# Redesigning an antibody against a Leptospira BolA protein

The target is a BolA family transcriptional regulator from an unclassified Leptospira.

Target sequence: MRTTRIKNLLTDNFSPSKMEIIDFTNEHRGHSGQDGSDETHIRLHIGGEVFEDLTLLESHRRIQDCLKAEFASGLHALEIHILK

Starting antibody Fv, numbered sequentially along each chain: VH: EVKLHQSGAELVNPGASVKISCKAPGYTFTSFNMEWVKQRPGHGLEWIGEIIASLDYINYNEKFKDKATFTADTSSNTAYMQLSSLTSDDSAVYYCAKTMFAYWGQGTTVTVSS VL: DIELTQSPSSMYASLGERVTITCKASQDIDGELNWFQQKPGKSPKTLIYHATDLKDGVPSRFSGSGSGQDYSLIISSLEFEDMGIYYCLQHFDDPWTFGGGTKLELK

This is the structural model for those sequences.
């Protein structure tokens, strides 16, 4: 499952103290760019010490870079909430 | 259509407290989070804060940290916001919202009497 | 705090007209912006997530665009039911903030 792969990748790269991954693909059915695969729209709640030393833009970019293979394989949207 | 159900309107005295409930359908959501929003005429929409119960995480907008208290009962899929030390400035419609505002409650009108 | 400036604050438009509402952020918010519609006496209704993603069930005449600091909501052909107040929200940095709203009225 994509959510399991995302969880493992983010754990390995960021060692987050808080993380929750939410699939909200059903709220976007019929949207342009969907390929009909599961877990195409993900909301991420993530927090940890690594983000305290980064700007929010740097944090978003690092997370997006970490998940670039998922974007290539059907992830259409990732909403990121950096927890304080 | 999934809807959040909020408790009914409140008419309260200055200095009192009120507790607003917001019930989500349990079978539709695998995580329990809630956003809270205040709306007054002429002040638009204001984010009060959020609770993410699965992460033991509560974050208040600084403007509201001494006004609002969030709790949740995950066994009943209900979030609560308590407003304390009420003044006329607290008279507003209060909304709960879930899943990045995909789902909104119907609103709870709080009227603080003079 | 990130300030969102919506323009115009109110407008009149005719049925069938193309309507554009803008939302400018005081800093780069990386597309973390949602659009809402609120009709009198109703709760807000989400139209668009993440600047461009149309919520399921929202008519295709609605679209969003933009990046960085500059975002737009577009109604390609105004219908009677589209009247109301439109808000943007940034969810990039705490506190999350809403724009001041744009009131859309029939001409």
């Amino acid at each position: 499952m994509r959510t399991t792969r995302i969880k493992n990748l983010l754990t390995d790269n960021f060692s987050p103290s808080k993380m929750e991954i939410i699939d909200f693909t059903n709220e976007h059915r019929g949207h342009s760019g969907q390929d009909g695969s599961d877990e195409t729209h993900i909301r991420l709640h993530i927090g940890g010490e690594v983000f305290e030393d980064l700007t929010l833009l740097e944090s978003h970019r690092r997370i997006q870079d970490c998940l670039k293979a998922e974007f290539a394989s059907g992830l259409h949207a990732l909403e990121i909430h950096i927890l304080k | 259509e999934v809807k959040l159900h909020q408790s009914g309107a409140e008419l309260v005295n200055p200095g009192a407290s009120v507790k607003i409930s917001c019930k989500a359908p349990g079978y539709t959501f695998t995580s329990f989070n809630m956003e809270w929003v205040k709306q007054r005429p002429g002040h638009g929409l204001e984010w009060i804060g959020e609770i993410i119960a699965s992460l033991d995480y509560i974050n208040y907008n600084e403007k509201f940290k001494d006004k609002a208290t969030f709790t949740a009962d995950t066994s009943s899929n209900t979030a609560y916001m308590q407003l304390s030390s009420l003044t006329s400035d607290d008279s507003a419609v209060y909304y709960c919202a879930k899943t990045m505002f995909a789902y909104w409650g119907q609103g709870t009108t709080v009227t603080v009497s003079s | 705090d990130i300030e969102l400036t919506q323009s115009p604050s109110s407008m009149y438009a005719s049925l069938g007209e193309r309507v554009t509402i803008t939302c400018k952020a005081s800093q780069d918010i990386d597309g973390e912006l949602n659009w809402f519609q609120q009709k009198p006496g109703k709760s807000p209704k989400t139209l668009i997530y993440h600047a461009t993603d149309l919520k399921d069930g929202v008519p295709s005449r609605f679209s969003g665009s933009g990046s960085g600091q500059d975002y737009s909501l577009i109604i390609s052909s105004l219908e009677f039911e589209d009247m109301g107040i439109y808000y943007c929200l940034q969810h990039f940095d705490d506190p999350w903030t809403f724009g001041g709203g744009t009131k859309l009225e029939l001409k």

Every structure and binding effect here is a computed prediction, and none has been measured in a laboratory.

## Mutant 1

What is your best estimate: do heavy-chain N to R at position 33 and light-chain D to E at position 56 strengthen, weaken or preserve predicted binding? They weaken it greatly, by this estimate, and no reliable bound structure emerges.

In the starting design, our current lead, heavy-chain N33 grazes target I22 and H45. Light-chain D56, in CDR-L2, lies against target E27, H28 and R29, bonding backbone to backbone with E27. A bulky arginine or a longer acid might crowd these sites, but we cannot separate the swaps.

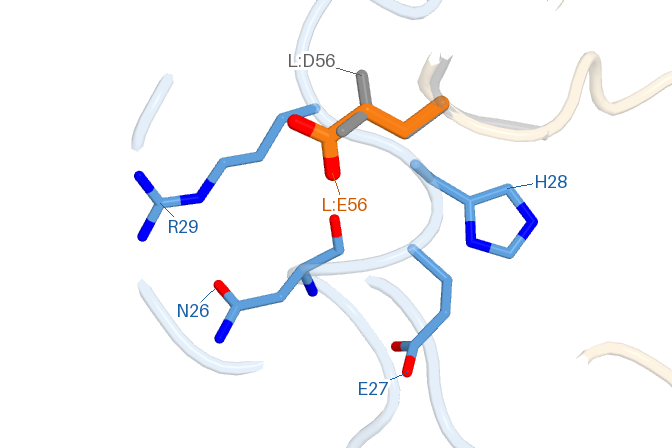
Light-chain D to E at position 56, laid onto the earlier pose by target N26, E27, H28 and R29, with the old side chain gray, the new orange and the target blue. Throughout, dashed lines are the polar contacts of just the one model drawn; the text follows the consensus of the predictions, so the two can differ.

## Mutant 2

How do heavy-chain S to P at position 54 and Y to F at position 57 look for binding? Unremarkable, with predicted binding about unchanged.

Both CDR-H2 swaps remove a hydroxyl. S54 hydrogen-bonds to target E20, whereas proline finds no lasting contact. Y57 touches target K18 and L83 and bonds to the K84 backbone, whereas phenylalanine meets H45 and H81 in a different pose, which may offset the losses.

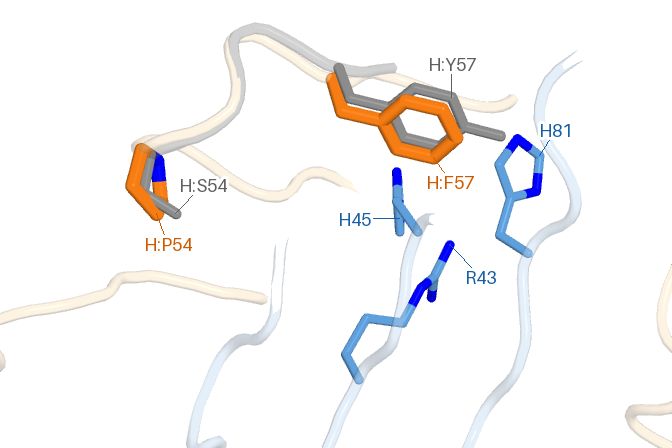
Heavy-chain Y to F at position 57 and S to P at position 54, with the old binder laid onto the new pose by target R43, H45 and H81.

## Mutant 3

How would you describe the impact of heavy-chain S to L at position 31, L to K at position 55 and Y to R at position 57? Strongly negative for predicted binding, with no dependable pose.

S31 only brushes target E20 and I22, but L55 lies against M19 and E20 and bonds through its backbone to K18. The new charges at 55 and 57 may be repelled by target K18 and K84.

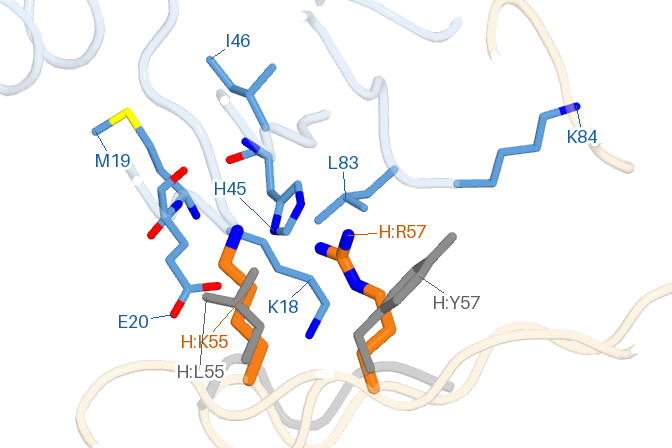
Heavy-chain L to K at position 55 and Y to R at position 57, laid onto the earlier pose by target K18, M19, E20, H45, I46, L83 and K84.

## Mutant 4

What do light-chain Y to K at position 49, F to L at position 92 and D to N at position 94 do to computed affinity? They lower it sharply in the prediction, and the complex becomes uncertain.

Framework Y49 rests on target E27 and H28. In CDR-L3, F92 covers helical target residues L56, L57 and H60, while D94 touches K84. Losing two aromatic rings and a charge together plausibly removes too much support.

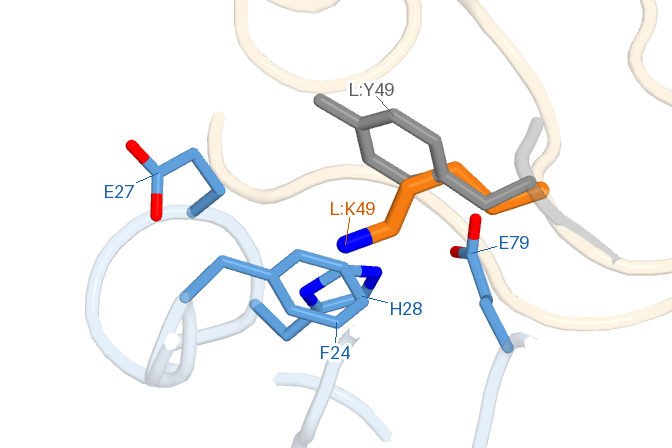
Light-chain Y to K at position 49, laid onto the earlier pose by target F24, E27, H28 and E79.

## Mutant 5

Relative to the current lead, would light-chain E to F at position 32, D to N at position 53 and F to V at position 92 raise or lower predicted binding? Lower it greatly, most likely, leaving no credible pose.

E32, in CDR-L1, contacts target H60 and hydrogen-bonds to the I80 backbone, while D53 only skims H28, H41 and A77. Phenylalanine cannot make that bond and may not fit, and valine at 92 offers the helix less surface.

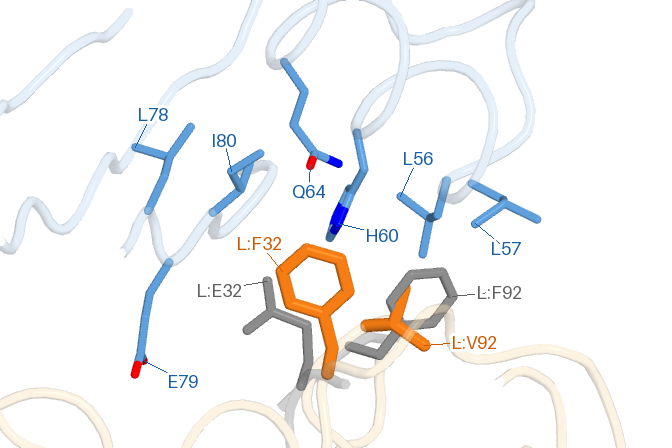
Light-chain E to F at position 32 and F to V at position 92, with target L56, L57, H60, Q64, L78, E79 and I80.

## Mutant 6

Would you estimate that heavy-chain Y to V at position 57 and light-chain D to N at position 93 strengthen, weaken or preserve modelled binding? They roughly preserve it, by this estimate.

Valine retains only the contact with target K18. Asparagine keeps D93's contact with target L56 but loses its salt bridge to K84, and heavy-chain E50 stops packing against H81. New hydrogen bonds, from heavy-chain N33 to target E20 and light-chain D94 to H81, may compensate.

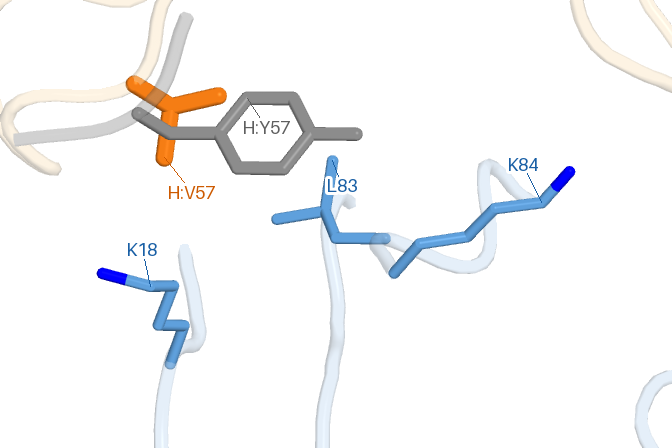
Heavy-chain Y to V at position 57, with target K18, L83 and K84.

## Mutant 7

How does binding look with heavy-chain Y to E at position 57, light-chain D to A at position 53 and light-chain D to R at position 56? Poor: predicted binding deteriorates badly, and the antibody cannot be placed reliably.

Glutamate replaces a ring beside nonpolar target L83, alanine trims a marginal contact, and arginine reverses a charge near target R29. The first and last look costliest, though neither is tested alone.

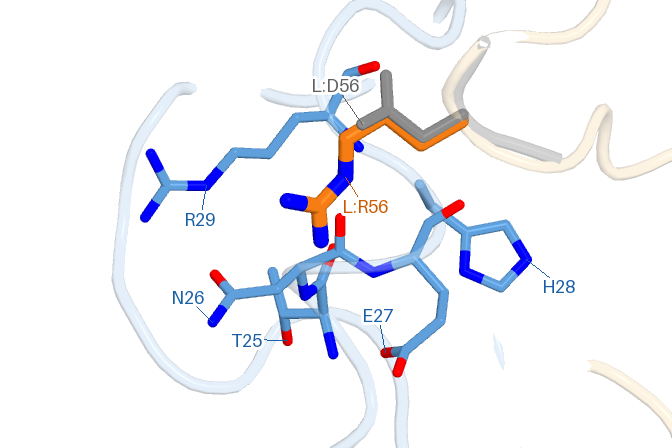
Light-chain D to R at position 56, laid onto the earlier pose by target T25, N26, E27, H28 and R29.

## Mutant 8

What impact would you expect from heavy-chain N to Y at position 33 and light-chain D to E at position 30? Negative for binding, the prediction says.

Tyrosine packs against target I22, R43 and H45, and heavy-chain T99 gains contact with E27. Glutamate keeps D30's contact with target L57 and its salt bridge to R61. These contacts do not explain the decline: more touching need not mean a better fit.

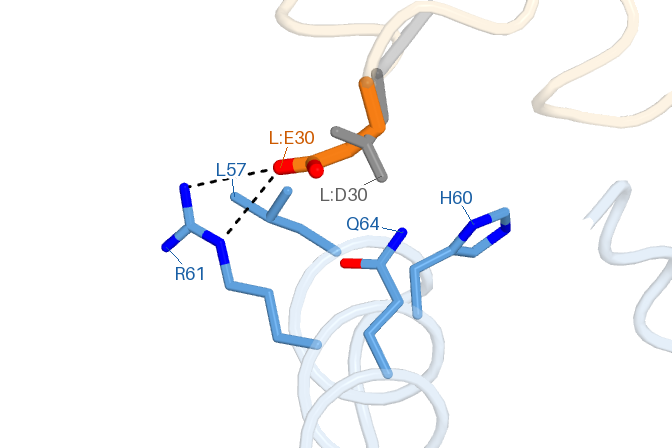
Light-chain D to E at position 30, with target L57, H60, R61 and Q64.

## Mutant 9

Tell me what heavy-chain T to S at position 99, light-chain E to S at position 32 and light-chain D to T at position 94 do to computed affinity. They raise it greatly in the prediction, and this mutant becomes the current lead.

In CDR-H3, T99 only grazes target F24, but S99 bonds through its backbone to R43. Light-chain T94 likewise gains a backbone hydrogen bond to target K84. Meanwhile, light-chain S32 gives up the I80 bond and scarcely reaches H60, heavy-chain M100 leaves R43, and heavy-chain Y103 loses its hydrogen bond to E27.

Small hydroxyl side chains may let the loops settle better, and removing E32 may ease repulsion from target E79. The credit belongs to the three swaps together.

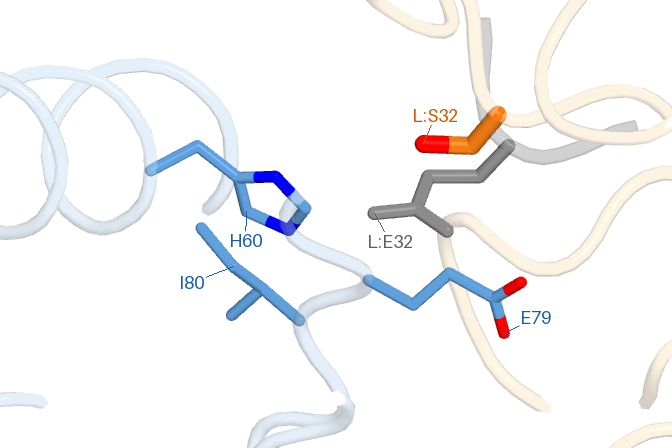
Light-chain E to S at position 32, with target H60, E79 and I80.

## Mutant 10

Against the new lead, would heavy-chain Y to F at position 57, heavy-chain Y to K at position 103 and light-chain Y to F at position 49 raise or lower predicted binding? Lower it substantially, most likely.

The pose shifts. F57 moves to target H45 and H81, K103 hardly reaches E27, and F49 trades E27 for H28. Heavy-chain S54 and L55 lose their bonds to target E20 and K18. New contacts, including a salt bridge from heavy-chain E50 to target R43, apparently cannot compensate.

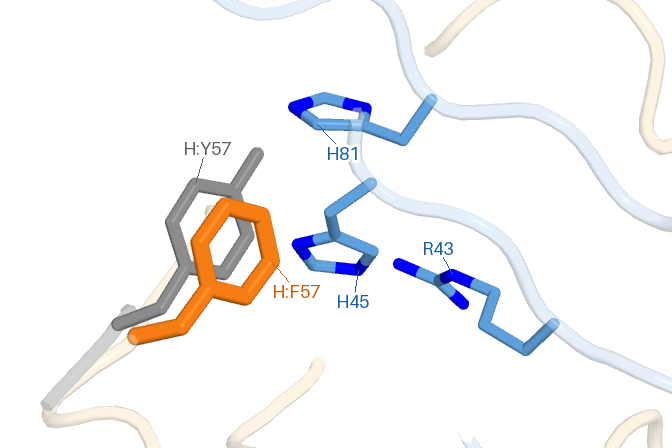
Heavy-chain Y to F at position 57, with the old binder laid onto the new pose by target R43, H45 and H81.

## Mutant 11

Is modelled binding strengthened, weakened or preserved by heavy-chain S to T at position 54, light-chain F to L at position 92 and light-chain T to V at position 94? Greatly weakened, by this estimate.

T54 still bonds to target E20, and L92 still meets L56, L57 and H60. However, V94 only brushes H81, and both it and heavy-chain Y57 lack the earlier bonds to target K84. That loosening, or leucine's smaller surface, may outweigh heavy-chain M100's return to R43.

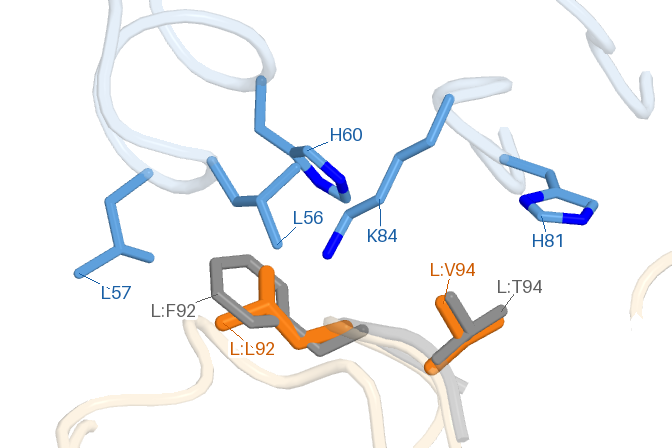
Light-chain F to L at position 92 and T to V at position 94, with target L56, L57, H60, H81 and K84.

## Mutant 12

What is the outlook for heavy-chain L to P at position 55, heavy-chain Y to D at position 57 and light-chain F to H at position 92? Poor: modelled binding deteriorates severely, without a trustworthy pose.

Proline restricts the backbone and lacks an amide hydrogen, which could disrupt the bond to target K18. Aspartate and histidine bring polar groups to nonpolar contacts at target L83 and at L56 and L57, respectively. Any of these could contribute.

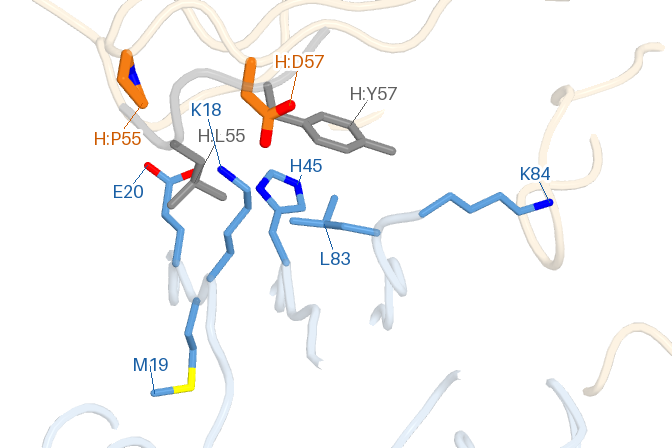
Heavy-chain L to P at position 55 and Y to D at position 57, laid onto the earlier pose by target K18, M19, E20, H45, L83 and K84.

## Mutant 13

How would you describe the predicted effect on binding of heavy-chain S to E at position 99 and light-chain D to V at position 93? Very negative, most likely.

E99 replaces the backbone bond to target R43 with a salt bridge, but sits near the like-charged E27. V93 keeps target L56 but loses the K84 salt bridge, and light-chain T94's bond to K84 goes too. Since mutant 6 tolerates losing that bridge, repulsion or valine's fit may matter more.

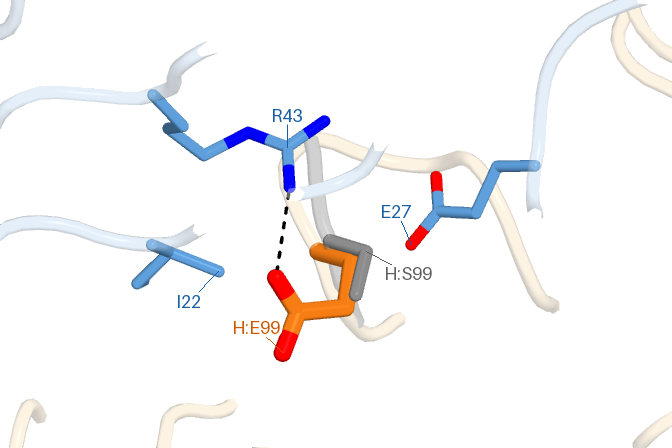
Heavy-chain S to E at position 99, with target I22, E27 and R43.

## Mutant 14

What happens to computed affinity with heavy-chain A to G at position 102 and light-chain H to L at position 91? The prediction leaves it about unchanged, so the current lead stays.

Glycine drops alanine's faint contact with target E27. Leucine gives up histidine's packing against E79 and just grazes I80, while heavy-chain M100 regains R43. These contacts seem modest or replaceable.

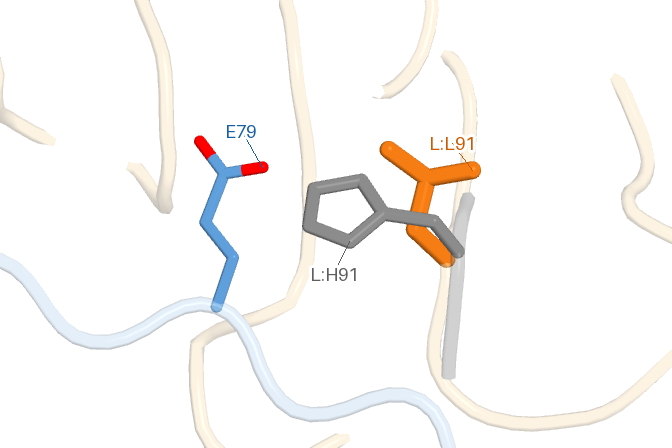
Light-chain H to L at position 91, with target E79.

## Mutant 15

Would heavy-chain N to D at position 33 and light-chain D to R at position 30 raise or lower predicted binding? Raise it, most likely, making this mutant the current lead.

D33 makes no persistent target contact. R30 keeps the contact with target L57 and the hydrogen bond to Q64, and adds packing against H60, but turns the R61 salt bridge into a meeting of like charges. Heavy-chain M100 gains target E79, while light-chain T94 loses its K84 bond.

Arginine's reach along the helix may outweigh the repulsion, although D33 could contribute indirectly.

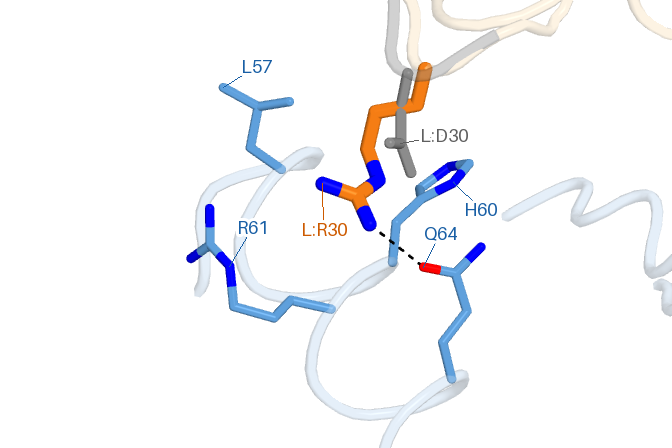
Light-chain D to R at position 30, with target L57, H60, R61 and Q64.

## Mutant 16

Do heavy-chain Y to F at position 57, light-chain K to N at position 55 and light-chain T to I at position 94 strengthen, weaken or preserve modelled binding? They weaken it greatly, by this estimate.

F57 touches target K18 and L83 but loses the K84 bond, and I94 loses threonine's slight contact with K84. N55 exchanges a glancing contact with target E27 for a hydrogen bond to H28, while heavy-chain M100 leaves E79. A looser hold around K84 may contribute, though mutant 2 tolerates F57 in another pose.

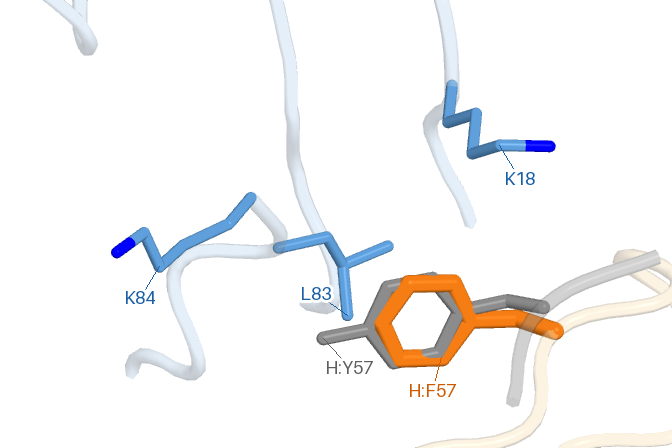
Heavy-chain Y to F at position 57, with target K18, L83 and K84.

## The best design

Mutant 15 is the best overall, with a confidently modelled interface and far better predicted binding than the start. It carries heavy-chain D33 and S99 and light-chain R30, S32 and T94.

Final sequence: VH: EVKLHQSGAELVNPGASVKISCKAPGYTFTSFDMEWVKQRPGHGLEWIGEIIASLDYINYNEKFKDKATFTADTSSNTAYMQLSSLTSDDSAVYYCAKSMFAYWGQGTTVTVSS VL: DIELTQSPSSMYASLGERVTITCKASQDIRGSLNWFQQKPGKSPKTLIYHATDLKDGVPSRFSGSGSGQDYSLIISSLEFEDMGIYYCLQHFDTPWTFGGGTKLELK

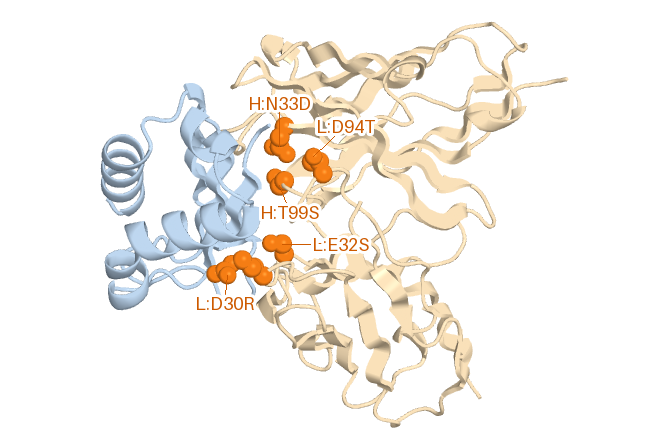
The whole final complex, with the target pale blue, the binder pale orange and side chains that differ from the start as orange spheres.

## What does this target want?

On the target helix, the predictions favor aromatic light-chain F92 over L56, L57 and H60, with light-chain D28 against L57 and a long R30 reaching H60 and Q64.

Along the target strands, they favor heavy-chain S31 and S54 offering hydroxyls to E20, L55 bonding through its backbone to K18, and nonpolar I52 against H45. Heavy-chain E50 and light-chain W96 hold target H81, while heavy-chain Y57 and acidic light-chain D93 hold K84. Around target E27, they favor tyrosines at heavy-chain 103 and light-chain 49, together with light-chain D56.

Small hydroxyl side chains are favored as a set at heavy-chain 99 and light-chain 32 and 94, as is aspartate at heavy-chain 33 when paired with light-chain R30.

The predictions disfavor bulk at heavy-chain 33, charge at heavy-chain 57, an acid at heavy-chain 99, nonpolar residues at light-chain 94, and replacing heavy-chain L55 or light-chain D56 or F92. Every swap comes with others, so these preferences remain inferences.